Q: What surface of the target does this antibody Fv cover?

A: A largely helical patch on a Nif11 domain-containing protein from Enhygromyxa salina, mixing acidic, basic and hydrophobic side chains. All structures and binding outcomes here are computed, and none has been measured.

Q: Here is the target: MGRLDATILADALEYLDHNESGLALEVLAEKLCDEGVTVASAECDRFEEIAVGMGLPKERFQFLRKQVAEGGSG

And the starting Fv: VH: QVQLQQSGGGLVQPGGSMKIFCAASGFSISNYFLDWVRQSPEKGLEWVAEIQISSFNYETYYAESVKGRFTITRDDSKSRMSLQMNSLRAEDTGIYYCSGVRGNNFYWGQGTTVTVSS VL: DIQLTQTPLSLPVSLGDQASISCRSSQSLLPRISYLLLHWYLQKPGQSPKLLIYKGKRRASGVPDRFSGSGSGTDFTLKISSVEAEDLGVYFCSQWLYITTFGGGTKLEIK

Here is the predicted structure of the unmutated complex.
Amino acid sequence: MGRLDATILADALEYLDHNESGLALEVLAEKLCDEGVTVASAECDRFEEIAVGMGLPKERFQFLRKQVAEGGSG
Amino acid sequence: QVQLQQSGGGLVQPGGSMKIFCAASGFSISNYFLDWVRQSPEKGLEWVAEIQISSFNYETYYAESVKGRFTITRDDSKSRMSLQMNSLRAEDTGIYYCSGVRGNNFYWGQGTTVTVSS
Amino acid sequence: DIQLTQTPLSLPVSLGDQASISCRSSQSLLPRISYLLLHWYLQKPGQSPKLLIYKGKRRASGVPDRFSGSGSGTDFTLKISSVEAEDLGVYFCSQWLYITTFGGGTKLEIK
């Protein structure tokens, strides 16, 4: 499951960063997990950065790290 | 076949040290979050440590009961993970499992027994 | 730390019975879809634990459809619609928010 365009996700995260909506950030993270959407490590970092800027513990979003698919061997 | 194979373990005296290993065959561990989980009759399954992937700078996390005494490391080029255990105590006795997670794929090793006793 | 409490500790059954195993977390794992970080394992005698249900309700590869998971809030349930001999063993719930913890286990055994 890797159907979401990286540009779309990046735009959504940038909007959330500027609007400081903690609930919306959580809803997005939960939806990505529920749908099994592949995320990049930079996108996980972005979730965690936005959380800290909102005063939320970054640990609340670290579950997304297991949704990361690195290019590669395996 | 694709599997995690464990080695090391055995009997050690309290205060001693031991290193246990987990090696992947048939796949690369580079994209896998790697954990140690131990099992004892008294505490059941107990998470011990995790080492993350290179994209997250190989961050490590430890259960409070082992922090400062145990060190988890990985060598992706050898498809191997290890757990260095120092200052061992009787309560560290148990079966130690390695596990690997990538997305929804999850593997466990066969277990290795560590016994800390005089 | 998030604590997971399983009940019952032991569940004696006859083959063909329905079985229900409960796991309760000390706090909600996520604000909306709490079961997404809740997983179930089966450990058969003499074996390592194996993933049975992930993200609260999804069966791992090769797991028969007699197994189902559900949950809301802090309460999660694993059901087996008709117990077979190969289902005997110890069931563990597990949560993966930012550190992993496990429930104490529920032993499914013959009466």
């Amino acid at each position: 499951m890797g159907r979401l365009d990286a540009t779309i996700l990046a735009d959504a995260l940038e909007y959330l960063d500027h609007n400081e909506s903690g609930l919306a950030l959580e809803v997005l993270a939960e939806k990505l997990c529920d749908e099994g959407v592949t995320v990049a490590s930079a996108e996980c970092d972005r979730f965690e950065e936005i959380a800290v800027g909102m005063g939320l513990p970054k640990e609340r979003f670290q579950f997304l790290r297991k949704q990361v698919a690195e290019g590669g061997s395996g | 076949q694709v599997q995690l194979q464990q080695s090391g373990g055995g009997l050690v005296q309290p205060g001693g040290s031991m290193k246990i290993f987990c090696a992947a065959s048939g796949f690369s561990i580079s994209n896998y979050f790697l954990d140690w989980v131990r099992q004892s009759p008294e505490k059941g399954l107990e998470w011990v440590a995790e080492i993350q992937i290179s994209s997250f700078n190989y961050e490590t996390y430890y259960a409070e009961s082992v922090k400062g005494r145990f060190t988890i490391t990985r060598d992706d080029s050898k498809s191997r993970m290890s757990l260095q255990m120092n200052s061992l105590r009787a309560e560290d006795t148990g079966i130690y499992y390695c596990s690997g997670v990538r997305g929804n794929n999850f593997y466990w090793g066969q277990g290795t027994t560590v016994t800390v006793s005089s | 730390d998030i604590q997971l409490t399983q009940t019952p500790l032991s569940l004696p059954v006859s083959l063909g019975d329905q079985a229900s195993i409960s796991c309760r977390s000390s706090q909600s794992l996520l604000p909306r879809i709490s079961y997404l970080l809740l997983h179930w394992y089966l450990q058969k005698p003499g074996q390592s634990p194996k993933l049975l249900i992930y993200k609260g309700k999804r069966r791992a590869s090769g797991v028969p459809d007699r197994f189902s998971g559900s949950g809301s809030g802090t309460d999660f349930t694993l059901k087996i619609s008709s117990v077979e001999a190969e289902d005997l063993g110890v069931y563990f719930c597990s949560q993966w928010l930012y550190i992993t913890t496990f429930g104490g286990g529920t032993k499914l055994e013959i009466k």

How are residues named?

A: H: and L: mark the binder's heavy and light chains; target residues have no prefix. Numbering runs sequentially along each chain.

Q: The first candidate changes H:Phe33, which rests against Arg65 and Lys66, to Trp, and H:Ser55, which hydrogen-bonds to Glu70, to Ala. Before I order it, does it hurt binding?

A: No, it is predicted to be essentially neutral, so the starting design remains the current lead. Trp keeps both contacts, while Ala gives up the hydrogen bond.

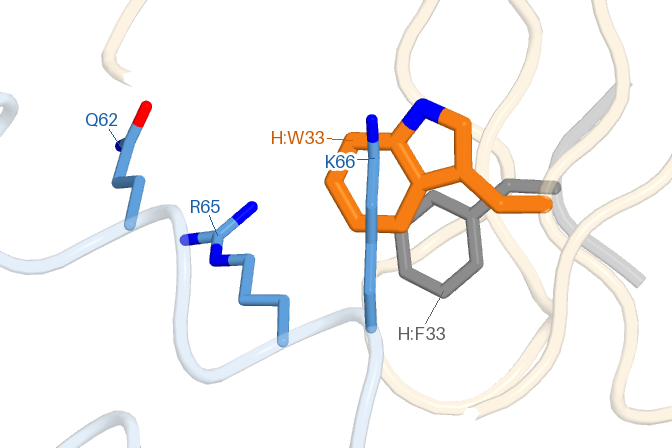
H:Phe33 to Trp, with the old side chain gray, the new one orange, and target residues Gln62, Arg65 and Lys66 blue. Throughout, dashed lines are the polar contacts of just the one model drawn; the text follows the consensus of the predictions, so the two can differ.

Q: H:Ser28 has no lasting target contact. Does H:Ser28 to Thr reduce affinity?

A: No, predicted affinity stays about as is. Thr finds no partner either.

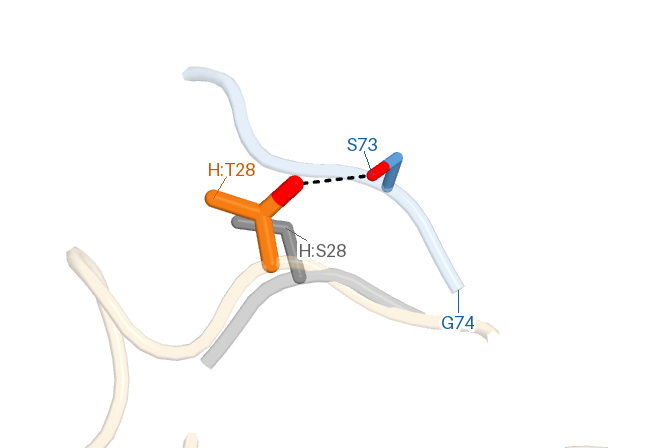
H:Ser28 to Thr, with Ser73 and Gly74.

Q: L:Arg58 forms a salt bridge with Asp34 and hydrogen-bonds to its backbone. Does L:Arg58 to Tyr favour binding or disfavour it?

A: Neither, the predictions suggest. Tyr loses both interactions, so they appear dispensable.

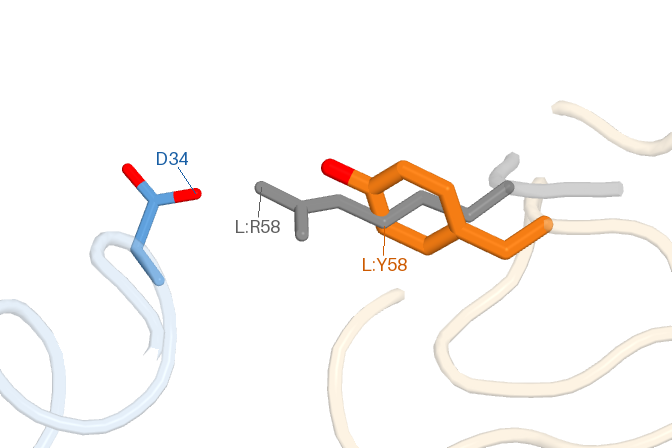
L:Arg58 to Tyr, with Asp34.

Q: H:Ser54 has no settled partner, and H:Arg102 only grazes Lys66. Are H:Ser54 to Arg and H:Arg102 to His together likely to hurt the interaction?

A: No, they are predicted to help, and this candidate becomes the current lead. H:Arg54 gains a salt bridge and a backbone hydrogen bond with Glu70, while H:His102 bonds to Val68's backbone. H:Asn31 now engages Ala69 and Glu70's backbone, and H:Ile53 meets Val68, though H:Glu50 loses its bridge to Lys66. A better grip on this target loop probably explains the gain, but neither replacement can be credited alone.

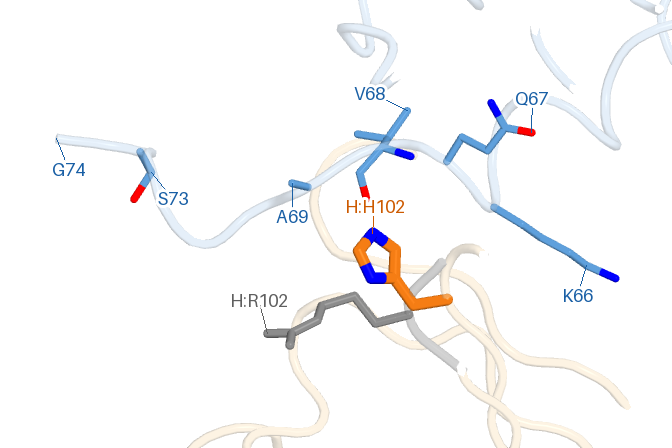
H:Arg102 to His, with Lys66, Gln67, Val68 and Ala69.

Q: H:Ile53 lies against Val68 and Glu70, and L:Leu29 brushes Arg60. Before I order H:Ile53 to Tyr with L:Leu29 to Glu, does the pair hurt binding?

A: Yes, predicted binding suffers. L:Glu29 forms a salt bridge with Arg60, but Tyr scarcely reaches Val68, and H:Asn31 and H:Arg54 lose hydrogen bonds to Glu70. The loosened loop is a plausible cause.

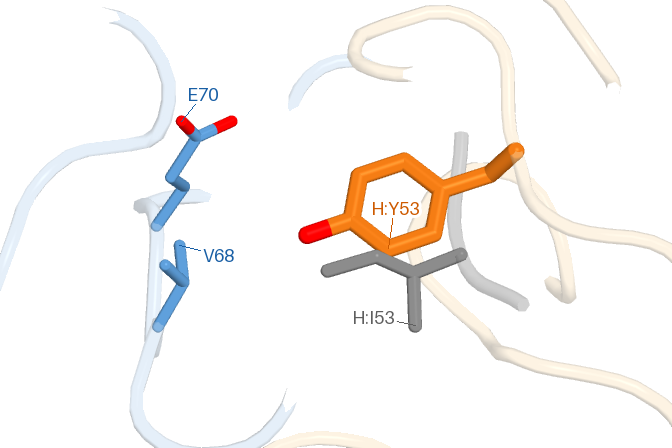
H:Ile53 to Tyr, with Val68 and Glu70.

Q: Suppose L:Leu29 to Glu, beside Arg60, comes instead with H:His102 to Arg, replacing the partner of Val68's backbone. Does that reduce affinity?

A: No, computed affinity holds about level. The Arg60 bridge forms and H:Glu50 regains Lys66, but the Val68 hydrogen bond and some neighbouring loop contacts go. Gains and losses may cancel.

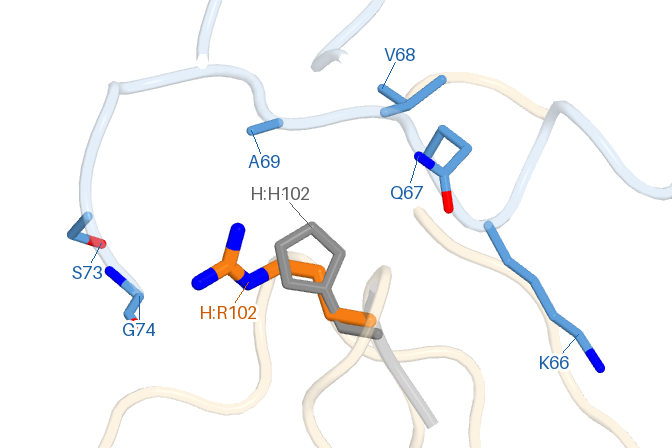
H:His102 to Arg, with Lys66, Val68 and Ala69.

Q: H:Ser55 bonds to Glu70 through both backbone and side chain. Does H:Ser55 to Tyr favour binding or disfavour it?

A: Disfavours it, as modelled. Tyr reaches Ser41 and hydrogen-bonds to Asp45, but loses Glu70, and its neighbours shed contacts too. The ring seems too bulky for this part of CDR-H2.

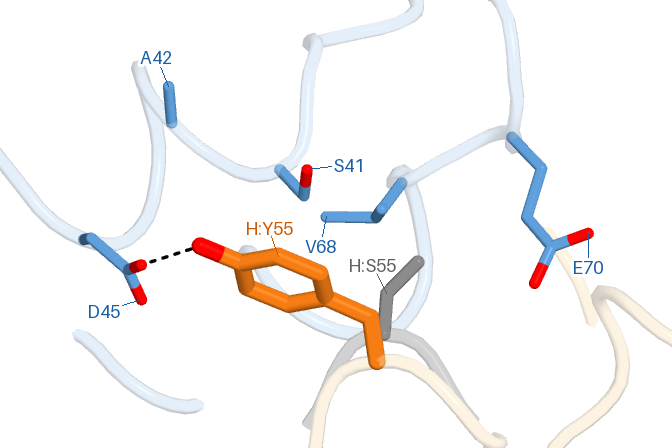
H:Ser55 to Tyr, with Ser41, Asp45 and Glu70.

Q: Could you tell me whether H:Ile53 to Phe, at the contact with Val68 and Glu70, is likely to hurt?

A: Yes, it is expected to. Phe only skims Val68, and the same neighbouring contacts vanish as with Tyr here. A flat ring apparently cannot fit where branched Ile does.

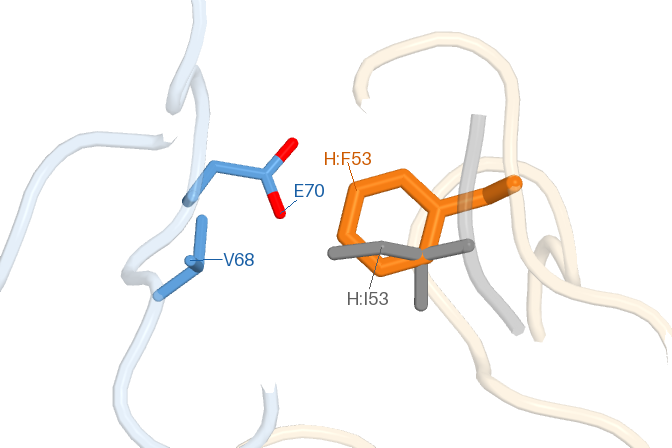
H:Ile53 to Phe, with Val68 and Glu70.

Q: L:Leu37 touches Phe63, and L:Tyr98 leans on the target's Glu59. Before L:Leu37 to Lys with L:Tyr98 to Ser goes on the order sheet, does it hurt binding?

A: Yes, modelled binding weakens. Lys still meets Phe63, but Ser loses contact, and L:Trp96 leaves Lys66. Either the charge beside a hydrophobic ring or the lost aromatic packing could be responsible.

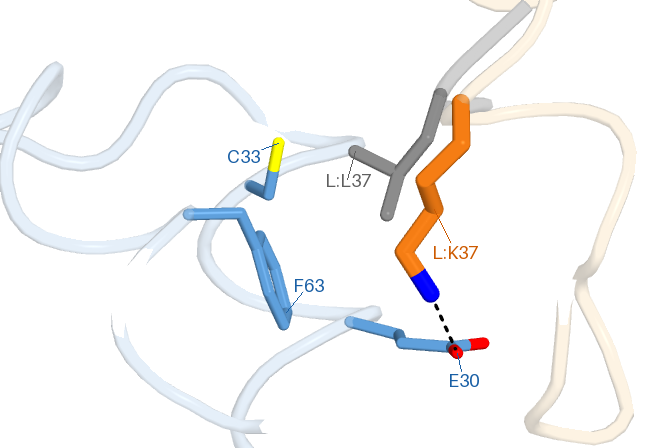
L:Leu37 to Lys, with Glu30, Cys33 and Phe63.

Q: L:Ile33 sits against Glu30 and bonds to it through its backbone. Does L:Ile33 to Arg reduce affinity?

A: No, predicted affinity hardly moves. Arg pairs with Asp34 but also approaches Lys31, whose like charge may offset the attraction.

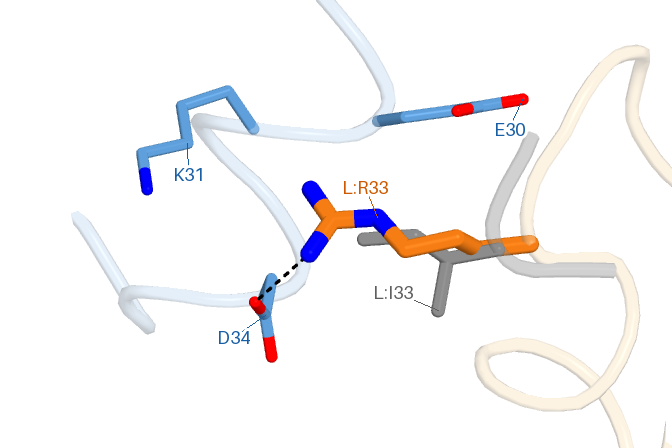
L:Ile33 to Arg, with Glu30, Lys31 and Asp34.

Q: H:Val101 rests on Lys66. Does H:Val101 to Asp favour binding or disfavour it?

A: Neither, by the computed result. Asp keeps the contact and adds a salt bridge, perhaps only repaying the cost of shedding water from its charge.

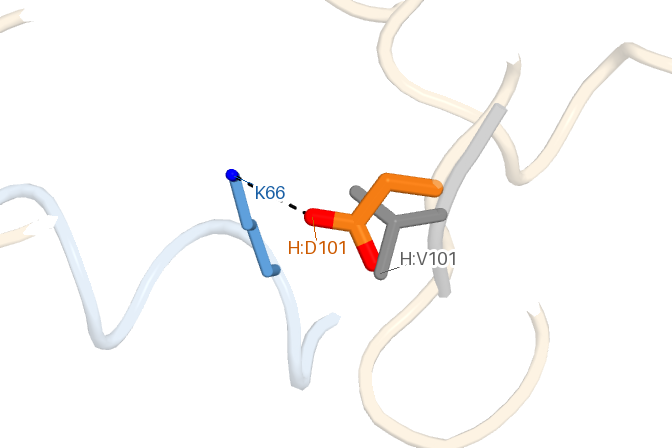
H:Val101 to Asp, with Lys66.

Q: L:Pro31 touches Glu26 and Glu30, while L:Arg32 touches Val27 and makes a backbone bond to Glu30. Would L:Pro31 to Leu with L:Arg32 to Ser hurt?

A: No, the modelled interaction stays much the same. Leu meets Leu23 and Glu26, and both new residues hold Glu30 through their backbones, which may make the side chains less important.

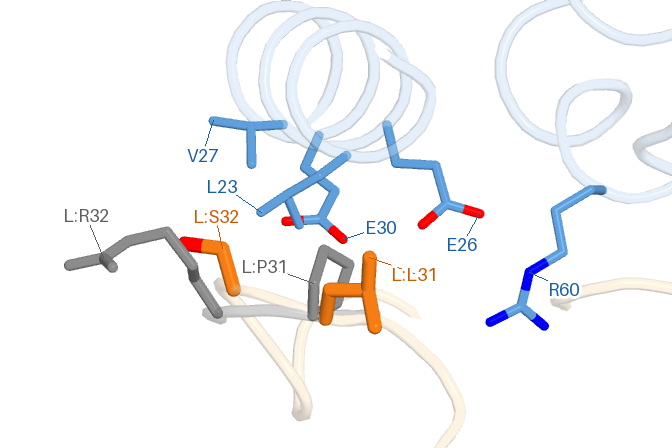
L:Pro31 to Leu and L:Arg32 to Ser, with Leu23, Glu26, Val27 and Glu30.

Q: H:Ser55 to Gly removes the hydroxyl that bonds to Glu70. Before I order it, does it hurt binding?

A: No, it is computed to be essentially neutral. The backbone bond survives. Taken with Ala and Tyr, this suggests that small size matters more than the hydroxyl.

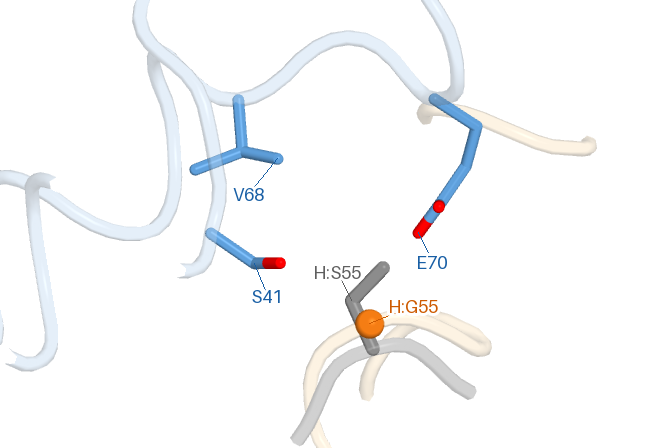
H:Ser55 to Gly, with Ser41, Val68 and Glu70.

Q: L:Trp96 lies against Lys66. Does L:Trp96 to Glu reduce affinity?

A: No, it raises predicted affinity, and the replacement joins the current lead. Glu trades ring packing for a salt bridge with Lys66. Since H:Asp101 bridges the same lysine without benefit, the acid's placement probably matters.

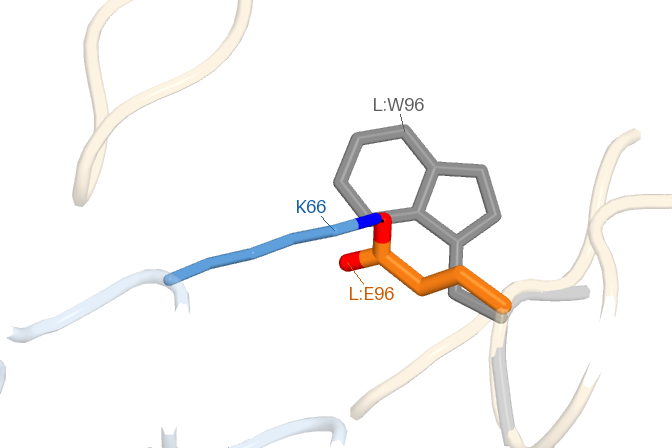
L:Trp96 to Glu, with Lys66.

Q: H:Phe33 covers Arg65 and Lys66, and L:Leu37 meets Phe63. Does H:Phe33 to Asp with L:Leu37 to Tyr favour binding or disfavour it?

A: It strongly disfavours it in the predictions. Asp bridges to Lys66, but the ring's packing and the L:Glu96 bridge disappear. Tyr keeps Phe63 while L:Leu30 loses it. Competition between acids and crowding at Phe63 could both contribute.

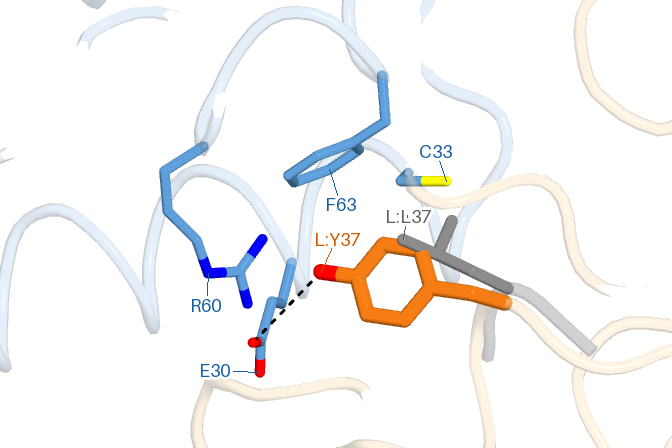
L:Leu37 to Tyr, with Glu30, Cys33, Arg60 and Phe63.

Q: L:Arg32 contacts Val27 and Glu30, and L:Leu36 spans Glu30, Cys33 and Asp34. Does L:Arg32 to Gly with L:Leu36 to Ile reduce affinity?

A: No, expected affinity is about unchanged. Gly retains the backbone bond to Glu30 and Ile covers the same residues as Leu, which seems sufficient.

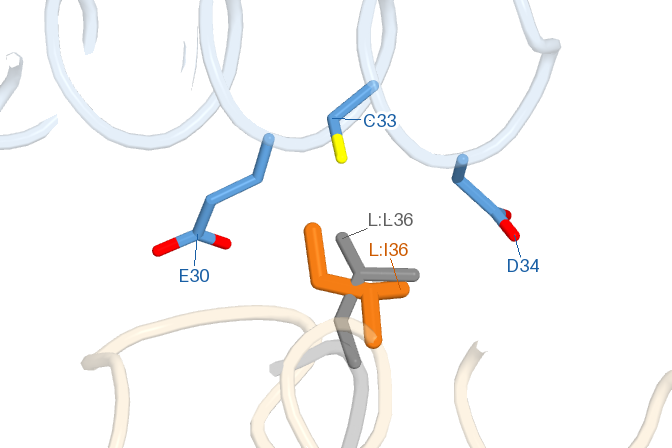
L:Leu36 to Ile, with Glu30, Cys33 and Asp34.

Q: H:Asn31 touches Ala69 and bonds to Glu70's backbone. Is H:Asn31 to Lys likely to hurt, combined with L:Leu36 to Asn over Glu30, Cys33 and Asp34?

A: Yes, the predicted interaction weakens. Lys loses that hold on the loop, H:Arg54 loses its salt bridge, and L:Asn36 keeps only Asp34. Either replacement could be the cause.

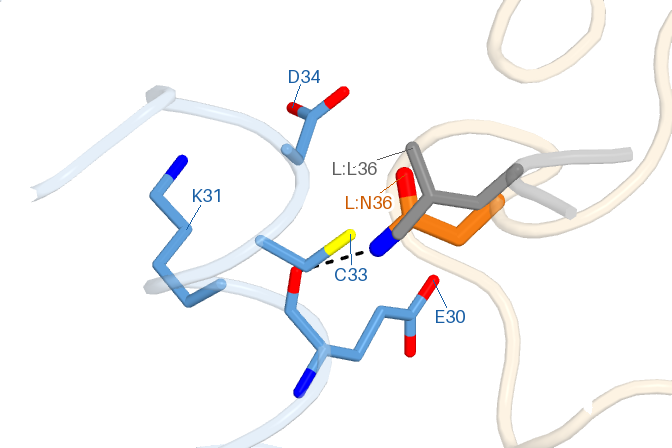
L:Leu36 to Asn, with Glu30, Cys33 and Asp34.

Q: L:Leu29 still just brushes Arg60. Before I order L:Leu29 to Glu by itself, does it hurt binding?

A: No, it is predicted to help, giving a new current lead. Glu lies against Arg60 and forms a salt bridge. H:His102 gains contacts with Lys66, Val68 and Ala69, although L:Leu30 and L:Ile33 each lose an interaction with Glu30. The charge pairing is the likely benefit, possibly masked earlier by the accompanying replacements.

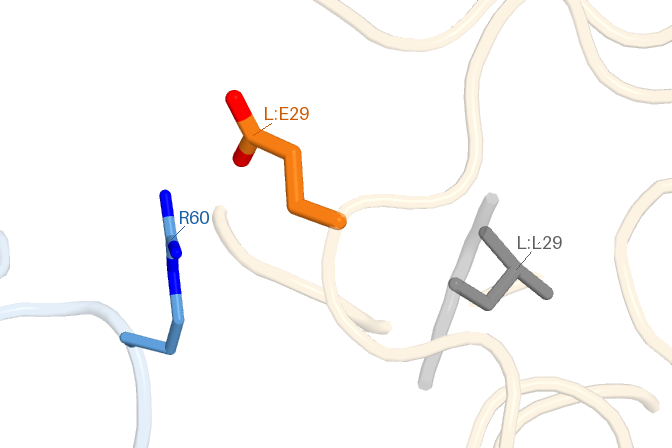
L:Leu29 to Glu, with Arg60 and the old binder overlaid on the new pose.

Q: Which design is best overall?

A: The one carrying H:Ser54 to Arg, H:Arg102 to His, L:Trp96 to Glu and L:Leu29 to Glu. It is predicted to bind far better than the start, with moderate confidence in the modelled interface.

Its sequence is: VH: QVQLQQSGGGLVQPGGSMKIFCAASGFSISNYFLDWVRQSPEKGLEWVAEIQIRSFNYETYYAESVKGRFTITRDDSKSRMSLQMNSLRAEDTGIYYCSGVHGNNFYWGQGTTVTVSS VL: DIQLTQTPLSLPVSLGDQASISCRSSQSELPRISYLLLHWYLQKPGQSPKLLIYKGKRRASGVPDRFSGSGSGTDFTLKISSVEAEDLGVYFCSQELYITTFGGGTKLEIK

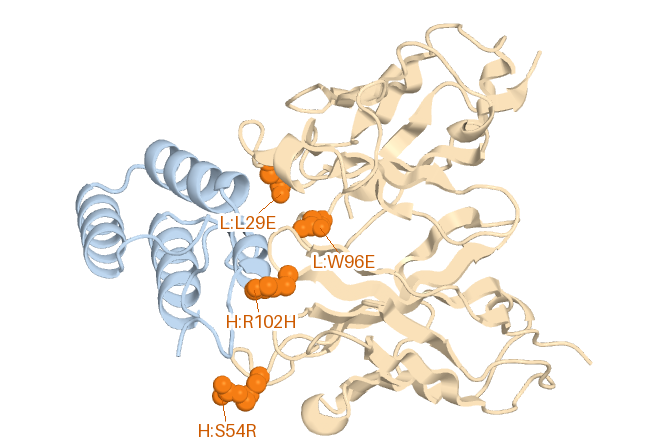
The final complex, with the target pale blue, the binder pale orange, and side chains that differ from the start as orange spheres.

Q: What does this target want from a binder?

A: The predictions favour acids at L:29 and L:96, facing Arg60 and Lys66, and a close grip from Val68 to Glu70. That grip uses H:Arg54 and H:His102 together, H:Asn31, branched H:Ile53 and a small residue at H:55. They also favour keeping an aromatic at H:33 over Arg65 and Lys66, and aliphatic side chains at L:36 and L:37 against Cys33 and Phe63, though that evidence comes from paired replacements.

They argue against rings at H:53 or H:55, and against trading established packing for polar groups indiscriminately. An extra salt bridge seems to pay only when it is well placed and leaves the hold on the Glu70 loop intact.